The target was the crossover junction endodeoxyribonuclease RuvC from the Parcubacteria group, a member of an enzyme family that cleaves Holliday junctions. The site considered here consisted mainly of helices and neighboring loops.

Target sequence: MHVLAIDPGFGRMGVAVLESGLAHKIPHVSYSACITTNPKDALKDRLFSIGSELERIITAHSPQVLAIEKLFFAANQKTALSVAEARGVALYEAARQGLSIFEYTPLQIKTAVTGYGGAPKQQVADMVMKLVSFAPQKKNPSSRKIGDDEFDAIAIGITHLAYLHSYRQ

The binder was a 116-residue nanobody (VHH), numbered sequentially along its chain.

Starting sequence: EVQLVESGGGLVQAGGSLRLFCAASGFTVDDYNMAWLRQAPGKRREWVALIYYFGVAVYADSVKDRFTISRDNAKNTVSLQMNSLKPEDTAIYFCARWNIAGYDLWGQGTQVTVSS

Co-folded model of the target and the binder:
Amino acid sequence: MHVLAIDPGFGRMGVAVLESGLAHKIPHVSYSACITTNPKDALKDRLFSIGSELERIITAHSPQVLAIEKLFFAANQKTALSVAEARGVALYEAARQGLSIFEYTPLQIKTAVTGYGGAPKQQVADMVMKLVSFAPQKKNPSSRKIGDDEFDAIAIGITHLAYLHSYRQ
Amino acid sequence: EVQLVESGGGLVQAGGSLRLFCAASGFTVDDYNMAWLRQAPGKRREWVALIYYFGVAVYADSVKDRFTISRDNAKNTVSLQMNSLKPEDTAIYFCARWNIAGYDLWGQGTQVTVSS
């Protein structure tokens, strides 16, 4: 099983594709990236760019599942609206291509990655590196570091895979 | 009939070691995320260790490098090896099955007492 994981964002959207782990085998990250848009571009063009990039990723990797972070409006309302619009584009592209969609809260993600919900952000990133394997990254050889948005997307994918057997009960 | 049964608890001197066992019936432990939690007198139940169905283990900071969670597929058990035990490790230890809704199956618990 291939899982497309998305950390929703408007200027920066983290994306990862994870392969389903079997018992005794850790999950594999076959692709990760950060989709960015130019803040000087018109809203419609930025959203179109996000959707076009997601379409390409889904076509190239053929995932069956979208795992995406659930939105909570605990901060800036204006930022939340833009993120919700970009998230809507991602949901539309996943639905259009027949993906099953699963949503996870920040608490579920932290708990799945660290074993408890109070973990600091740095501990989440450290745990991600222990929980998955990576394919060699050939797309950009100068960027050997995985960015924060990519780690967040991978954490969402781990969350889905950690709960995979719960959905089969 | 699904259930978890812990064993191996007891009294041990500080600095000593103890191994807990959790026998599962009605399901295969390797197909689920399995955890150990503990509850000290007068305190809330706290997470100790988790092993994901895909074989990776994670630990609370307070037990890291001292405790090891593992599975035995042939016996369908989860175990917790506890080394360098401290009086503050005194608690009832619970085995649990973990899923998206939280911990959906619990054992009865086994008492661990560490004396100075």

All structures and all changes in binding came from computation, and none was measured.

In round 1, the models suggested that Y52L in CDR2 together with N99Y in CDR3 loosened binding relative to the starting sequence, which remained the working design. Binder Y52 had hydrogen-bonded to the backbone of target A112 and V113 and rested against A112, L131 and A162, while binder N99 had only grazed target Y163 and S166. The variant could not be placed reliably, and the effects of the two replacements could not be separated.

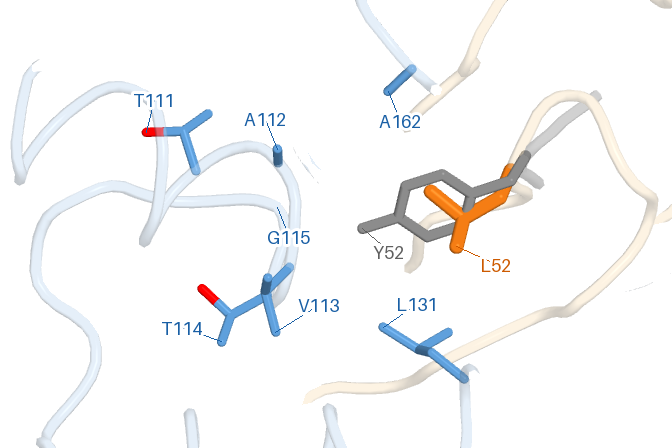
Binder Y52L near target A112, V113, L131 and A162, with the old side chain in gray, the new one in orange and target residues in blue. Each close-up shows one of several predicted models, with close polar atoms joined by dashes; some don't hold up in repeat predictions, and the text doesn't count them.

When F54W was made in CDR2 in round 2, predicted binding went up. Binder F54 had contacted target I26 and P27 and shared a backbone hydrogen bond with K25. Tryptophan gave up that bond, kept both contacts, reached target I158, L161 and A162, and hydrogen-bonded to the L131 backbone. Its larger ring probably covered this nonpolar patch better, while supplying an NH donor that phenylalanine lacks. A few contacts were lost elsewhere, but F54W was carried forward.

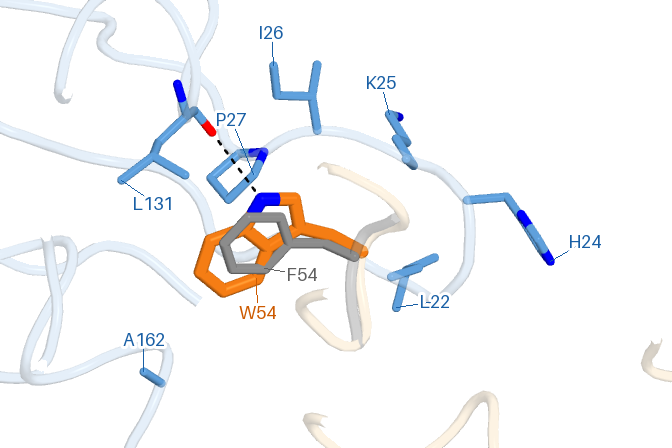
Binder F54W near target K25, I26, P27 and L131.

Round 3 tested Y52F, and the predicted result was a looser hold. Without its hydroxyl, binder residue 52 lost a hydrogen bond to the target A112 backbone and lay against L131 and A162. The bond from binder W54 to target L131 also disappeared. These polar losses may explain the decline, and Y52 was retained.

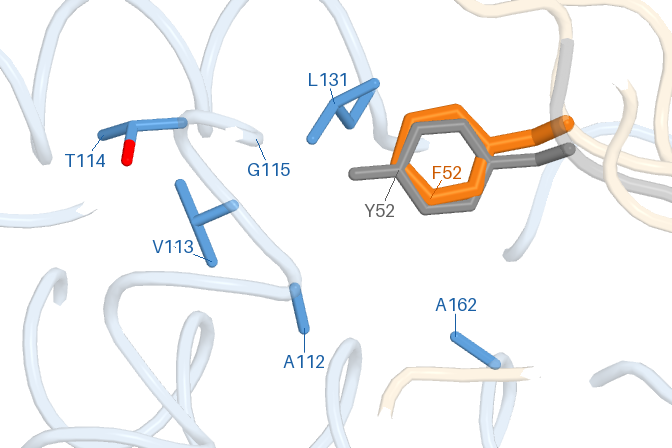
Binder Y52F near target A112, L131 and A162.

Carrying V56L in round 4, the binder was predicted to bind less well than the working design. V56, in CDR2, had sat against target I26 and L131. The longer leucine may have crowded them, although no dependable model of the complex was available to show this. Valine stayed.

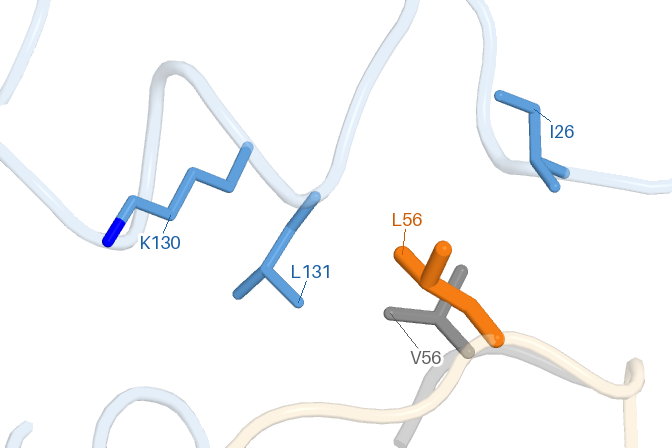
Binder V56L near target I26, K130 and L131.

In round 5, the effect of D30T with V56Y was to reduce predicted binding sharply. Binder D30, in CDR1, had hydrogen-bonded to target H24, but the new contacts were uncertain because the variant could not be positioned with confidence. A second loss with a larger residue at binder position 56 was consistent with limited room there, though D30T may also have contributed. Neither replacement was kept.

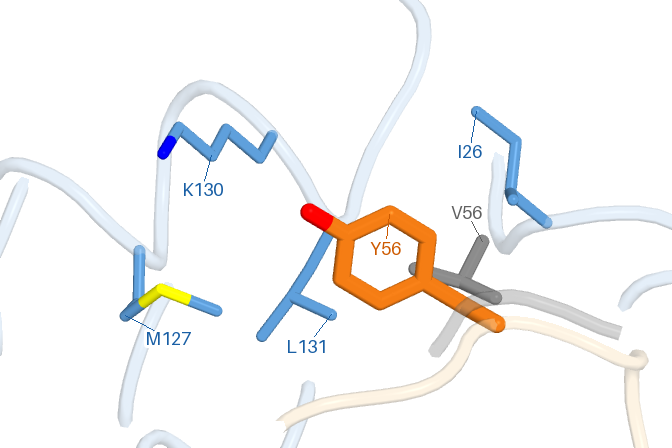
Binder V56Y near target I26, M127, K130 and L131.

The modeled complex in round 6 suggested that D30S with A101D tightened binding. Binder S30 only brushed target A23 and H24, and binder N73 took over as a hydrogen-bond partner of H24. In CDR3, residue 101 exchanged a marginal contact with target Y163 for one with Q108. Binder W47 and Y52 also gained contacts with target G117 and A162, respectively. The benefit may therefore have been indirect, and it could not be assigned to either replacement alone. Both entered the working design.

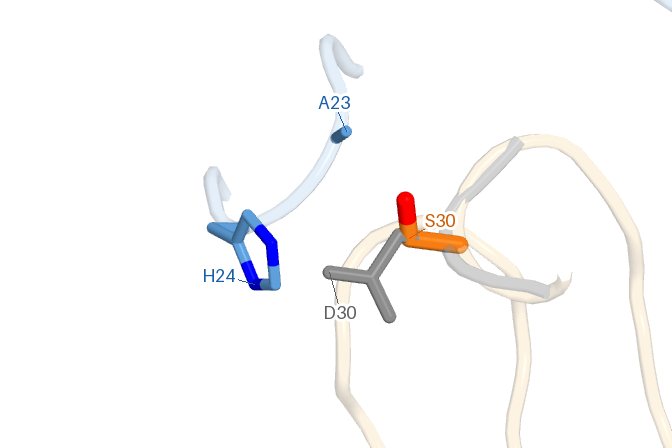
Binder D30S near target A23 and H24.

When the reversion W54F was made in round 7, predicted binding fell steeply. Phenylalanine recovered the backbone bond with target K25 but lost the bond to L131 and the contacts with I158, L161 and A162. This agreed with round 2 in pointing to the reach and hydrogen bonding of the indole ring. W54 was retained.

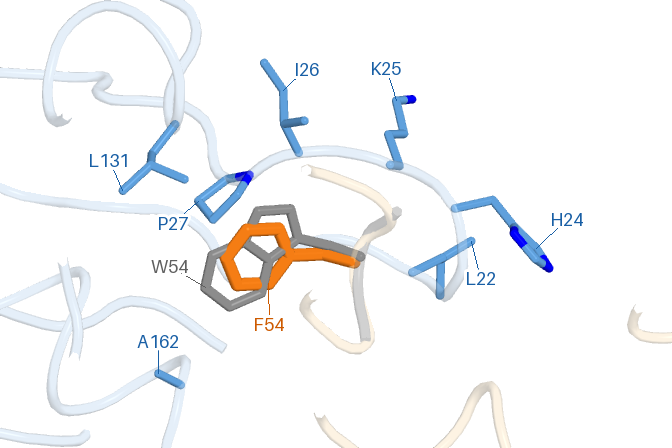
Binder W54F near target K25, I26, P27 and L131.

Round 8 introduced I100Y in CDR3, and the computed hold on the target was looser. Isoleucine had contacted target Q108 and Y163, whereas tyrosine kept only Y163. A long, flat aromatic side chain probably fitted this helical surface less well than a branched aliphatic one, and the replacement was dropped.

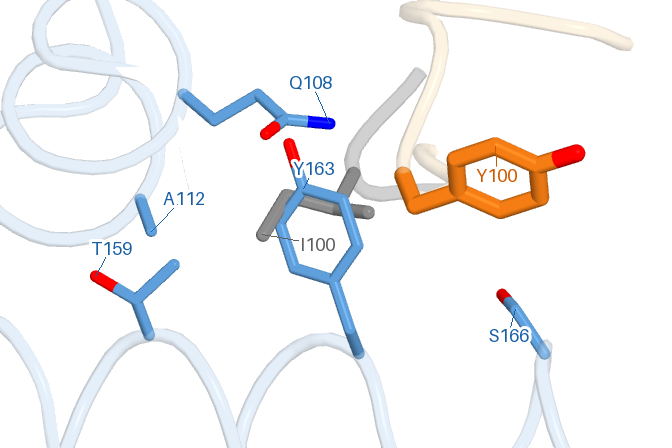
Binder I100Y near target Q108, T159 and Y163.

With A57I in round 9, the binder showed improved predicted binding. Neither residue at this CDR2 position touched the target consistently, so direct contacts did not explain the gain. Elsewhere, binder W47 gained a hydrogen bond to the target T114 backbone and binder I100 reached target A162, while the losses included the bond from binder N33 to A162. A57I joined the working design.

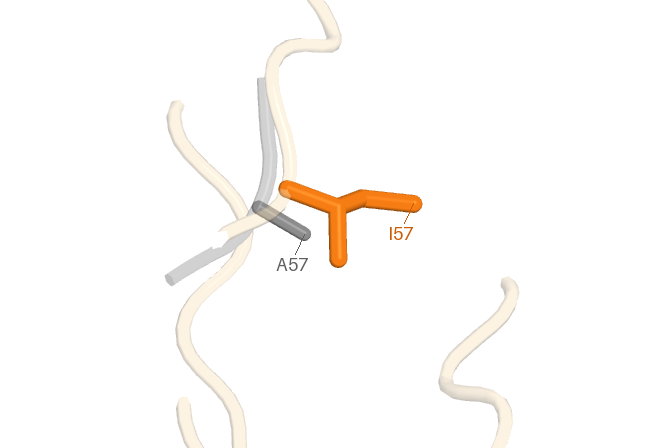
Binder A57I, with no target residue close enough to be drawn.

What N99S did in round 10 was reduce predicted binding. Binder N99 had leaned against target S166, whereas serine made a hydrogen bond through its backbone to target Y163. The adjacent binder residue, I100, lost contact with target T159 and A162, suggesting that position 99 helped to seat CDR3. N99 was kept.

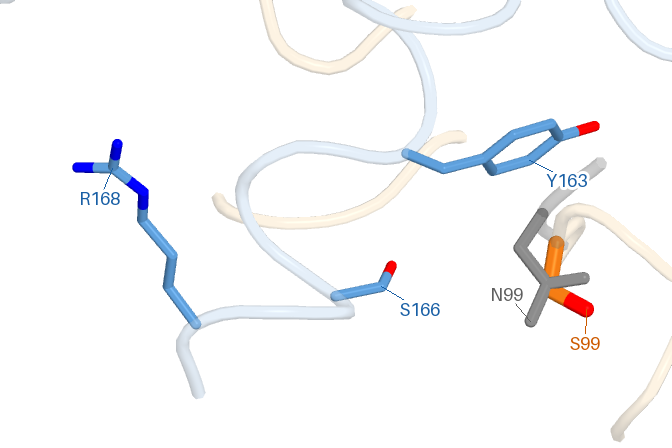
Binder N99S near target Y163, S166 and R168.

In round 11, the modeled complex suggested that Y103S loosened binding greatly. Binder Y103, in CDR3, had lain against target Y116 and hydrogen-bonded to its backbone. Serine, probably too short to reach this loop, made no lasting contact, and the bond from binder W47 to target T114 was also lost. The working design was unchanged.

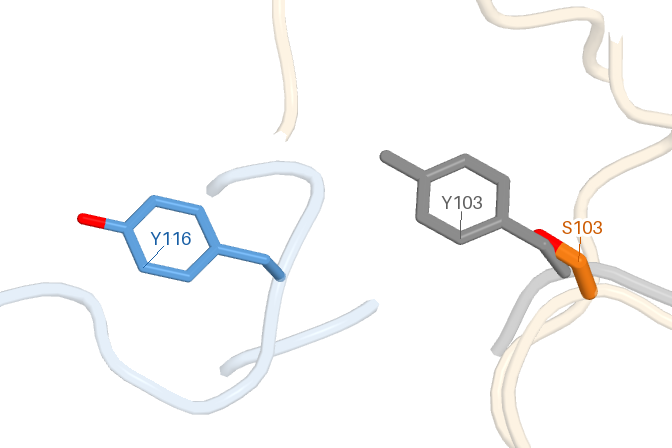
Binder Y103S near target Y116.

When S30G and Y103E were combined in round 12, predicted binding dropped sharply. Neither new residue held a target contact, so the light touch on H24 and both interactions with Y116 were lost. The resemblance to round 11 implicated removal of the tyrosine, although a cost from the flexible glycine could not be excluded. Both replacements were discarded.

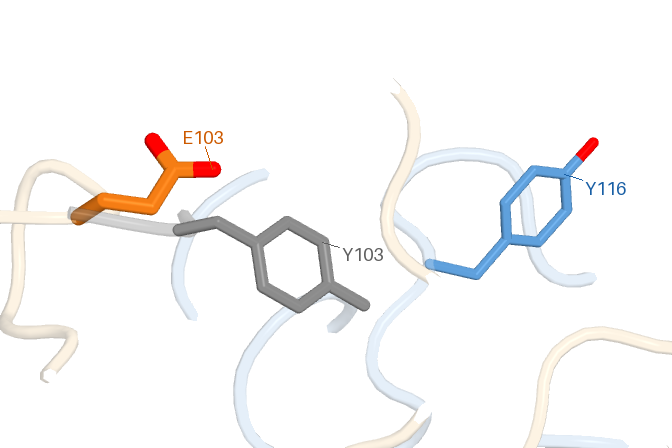
Binder Y103E near target Y116.

Round 13 tested I100V, and the predicted hold was neither appreciably tighter nor looser. Valine, shorter by one carbon, lost target Y104 but preserved contacts with Q108, T159, A162 and Y163. The branched aliphatic shape thus seemed to matter more than the extra reach. The working design kept I100.

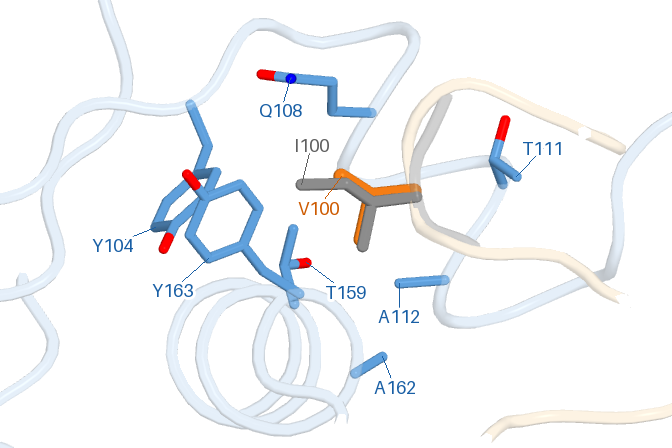
Binder I100V near target Y104, Q108, T159, A162 and Y163.

Carrying Y52F in round 14, the binder was predicted to bind better than the working design. Residue 52 lost its hydrogen bonds to the backbone of target A112 and V113, but kept L131 and added M127. Binder W54 gained contact with target L131, this time retaining its hydrogen bond, and binder Y103 reached target G115. The same replacement had been unfavorable in round 3, before D30S, A101D and A57I were present. In the newer background, nonpolar contact may have outweighed the lost bonds. Y52F was adopted.

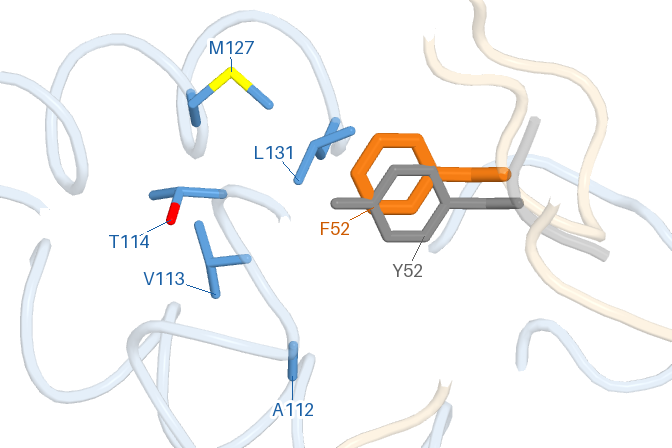
Binder Y52F near target A112, V113, M127 and L131.

The effect of Y53N in round 15 was to reduce predicted binding. Binder Y53, in CDR2, had rested against target H165 and hydrogen-bonded to the L161 backbone. Asparagine still touched H165 and formed a hydrogen bond to it, but this apparently did not make up for losing the aromatic ring and the bond to L161. Y53 stayed.

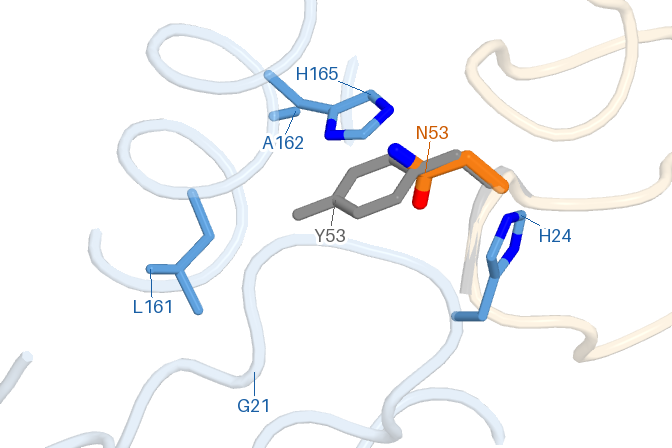
Binder Y53N near target L161, A162 and H165.

The best design overall was that of round 14, which carried D30S, Y52F, F54W, A57I and A101D. Its interface was modeled with confidence, and it was predicted to bind far better than the starting nanobody.

Final sequence: EVQLVESGGGLVQAGGSLRLFCAASGFTVSDYNMAWLRQAPGKRREWVALIFYWGVIVYADSVKDRFTISRDNAKNTVSLQMNSLKPEDTAIYFCARWNIDGYDLWGQGTQVTVSS

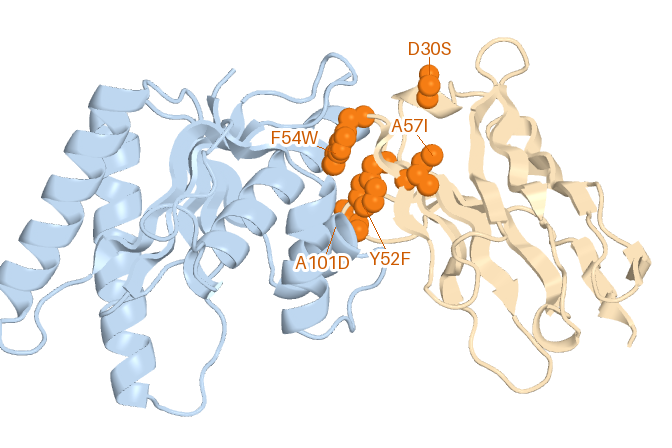
The final complex, with the target in pale blue, the binder in pale orange and side chains that differ from the start as orange spheres.

Taken together, the predictions favored an interface carried by CDR2 and CDR3, with framework W47 beside target T114 to Y116. The clearest preferences were for tryptophan at binder position 54, bridging target I26, P27 and L131, and tyrosine at 103, against the target loop containing G115 and Y116. The models also favored tyrosine at binder position 53, a compact valine at 56, asparagine over serine at 99, and isoleucine or valine at 100. Position 52 did best with an aromatic ring against target L131, with the choice of phenylalanine or tyrosine depending on the rest of the binder. Binder I57 and the pair of S30 and D101 were favored for less evident reasons, although D101 hydrogen-bonded to target Q108 and Y167 in the final model. The predictions argued against smaller side chains at binder positions 53, 54 and 103, and against added bulk at 56 and 100.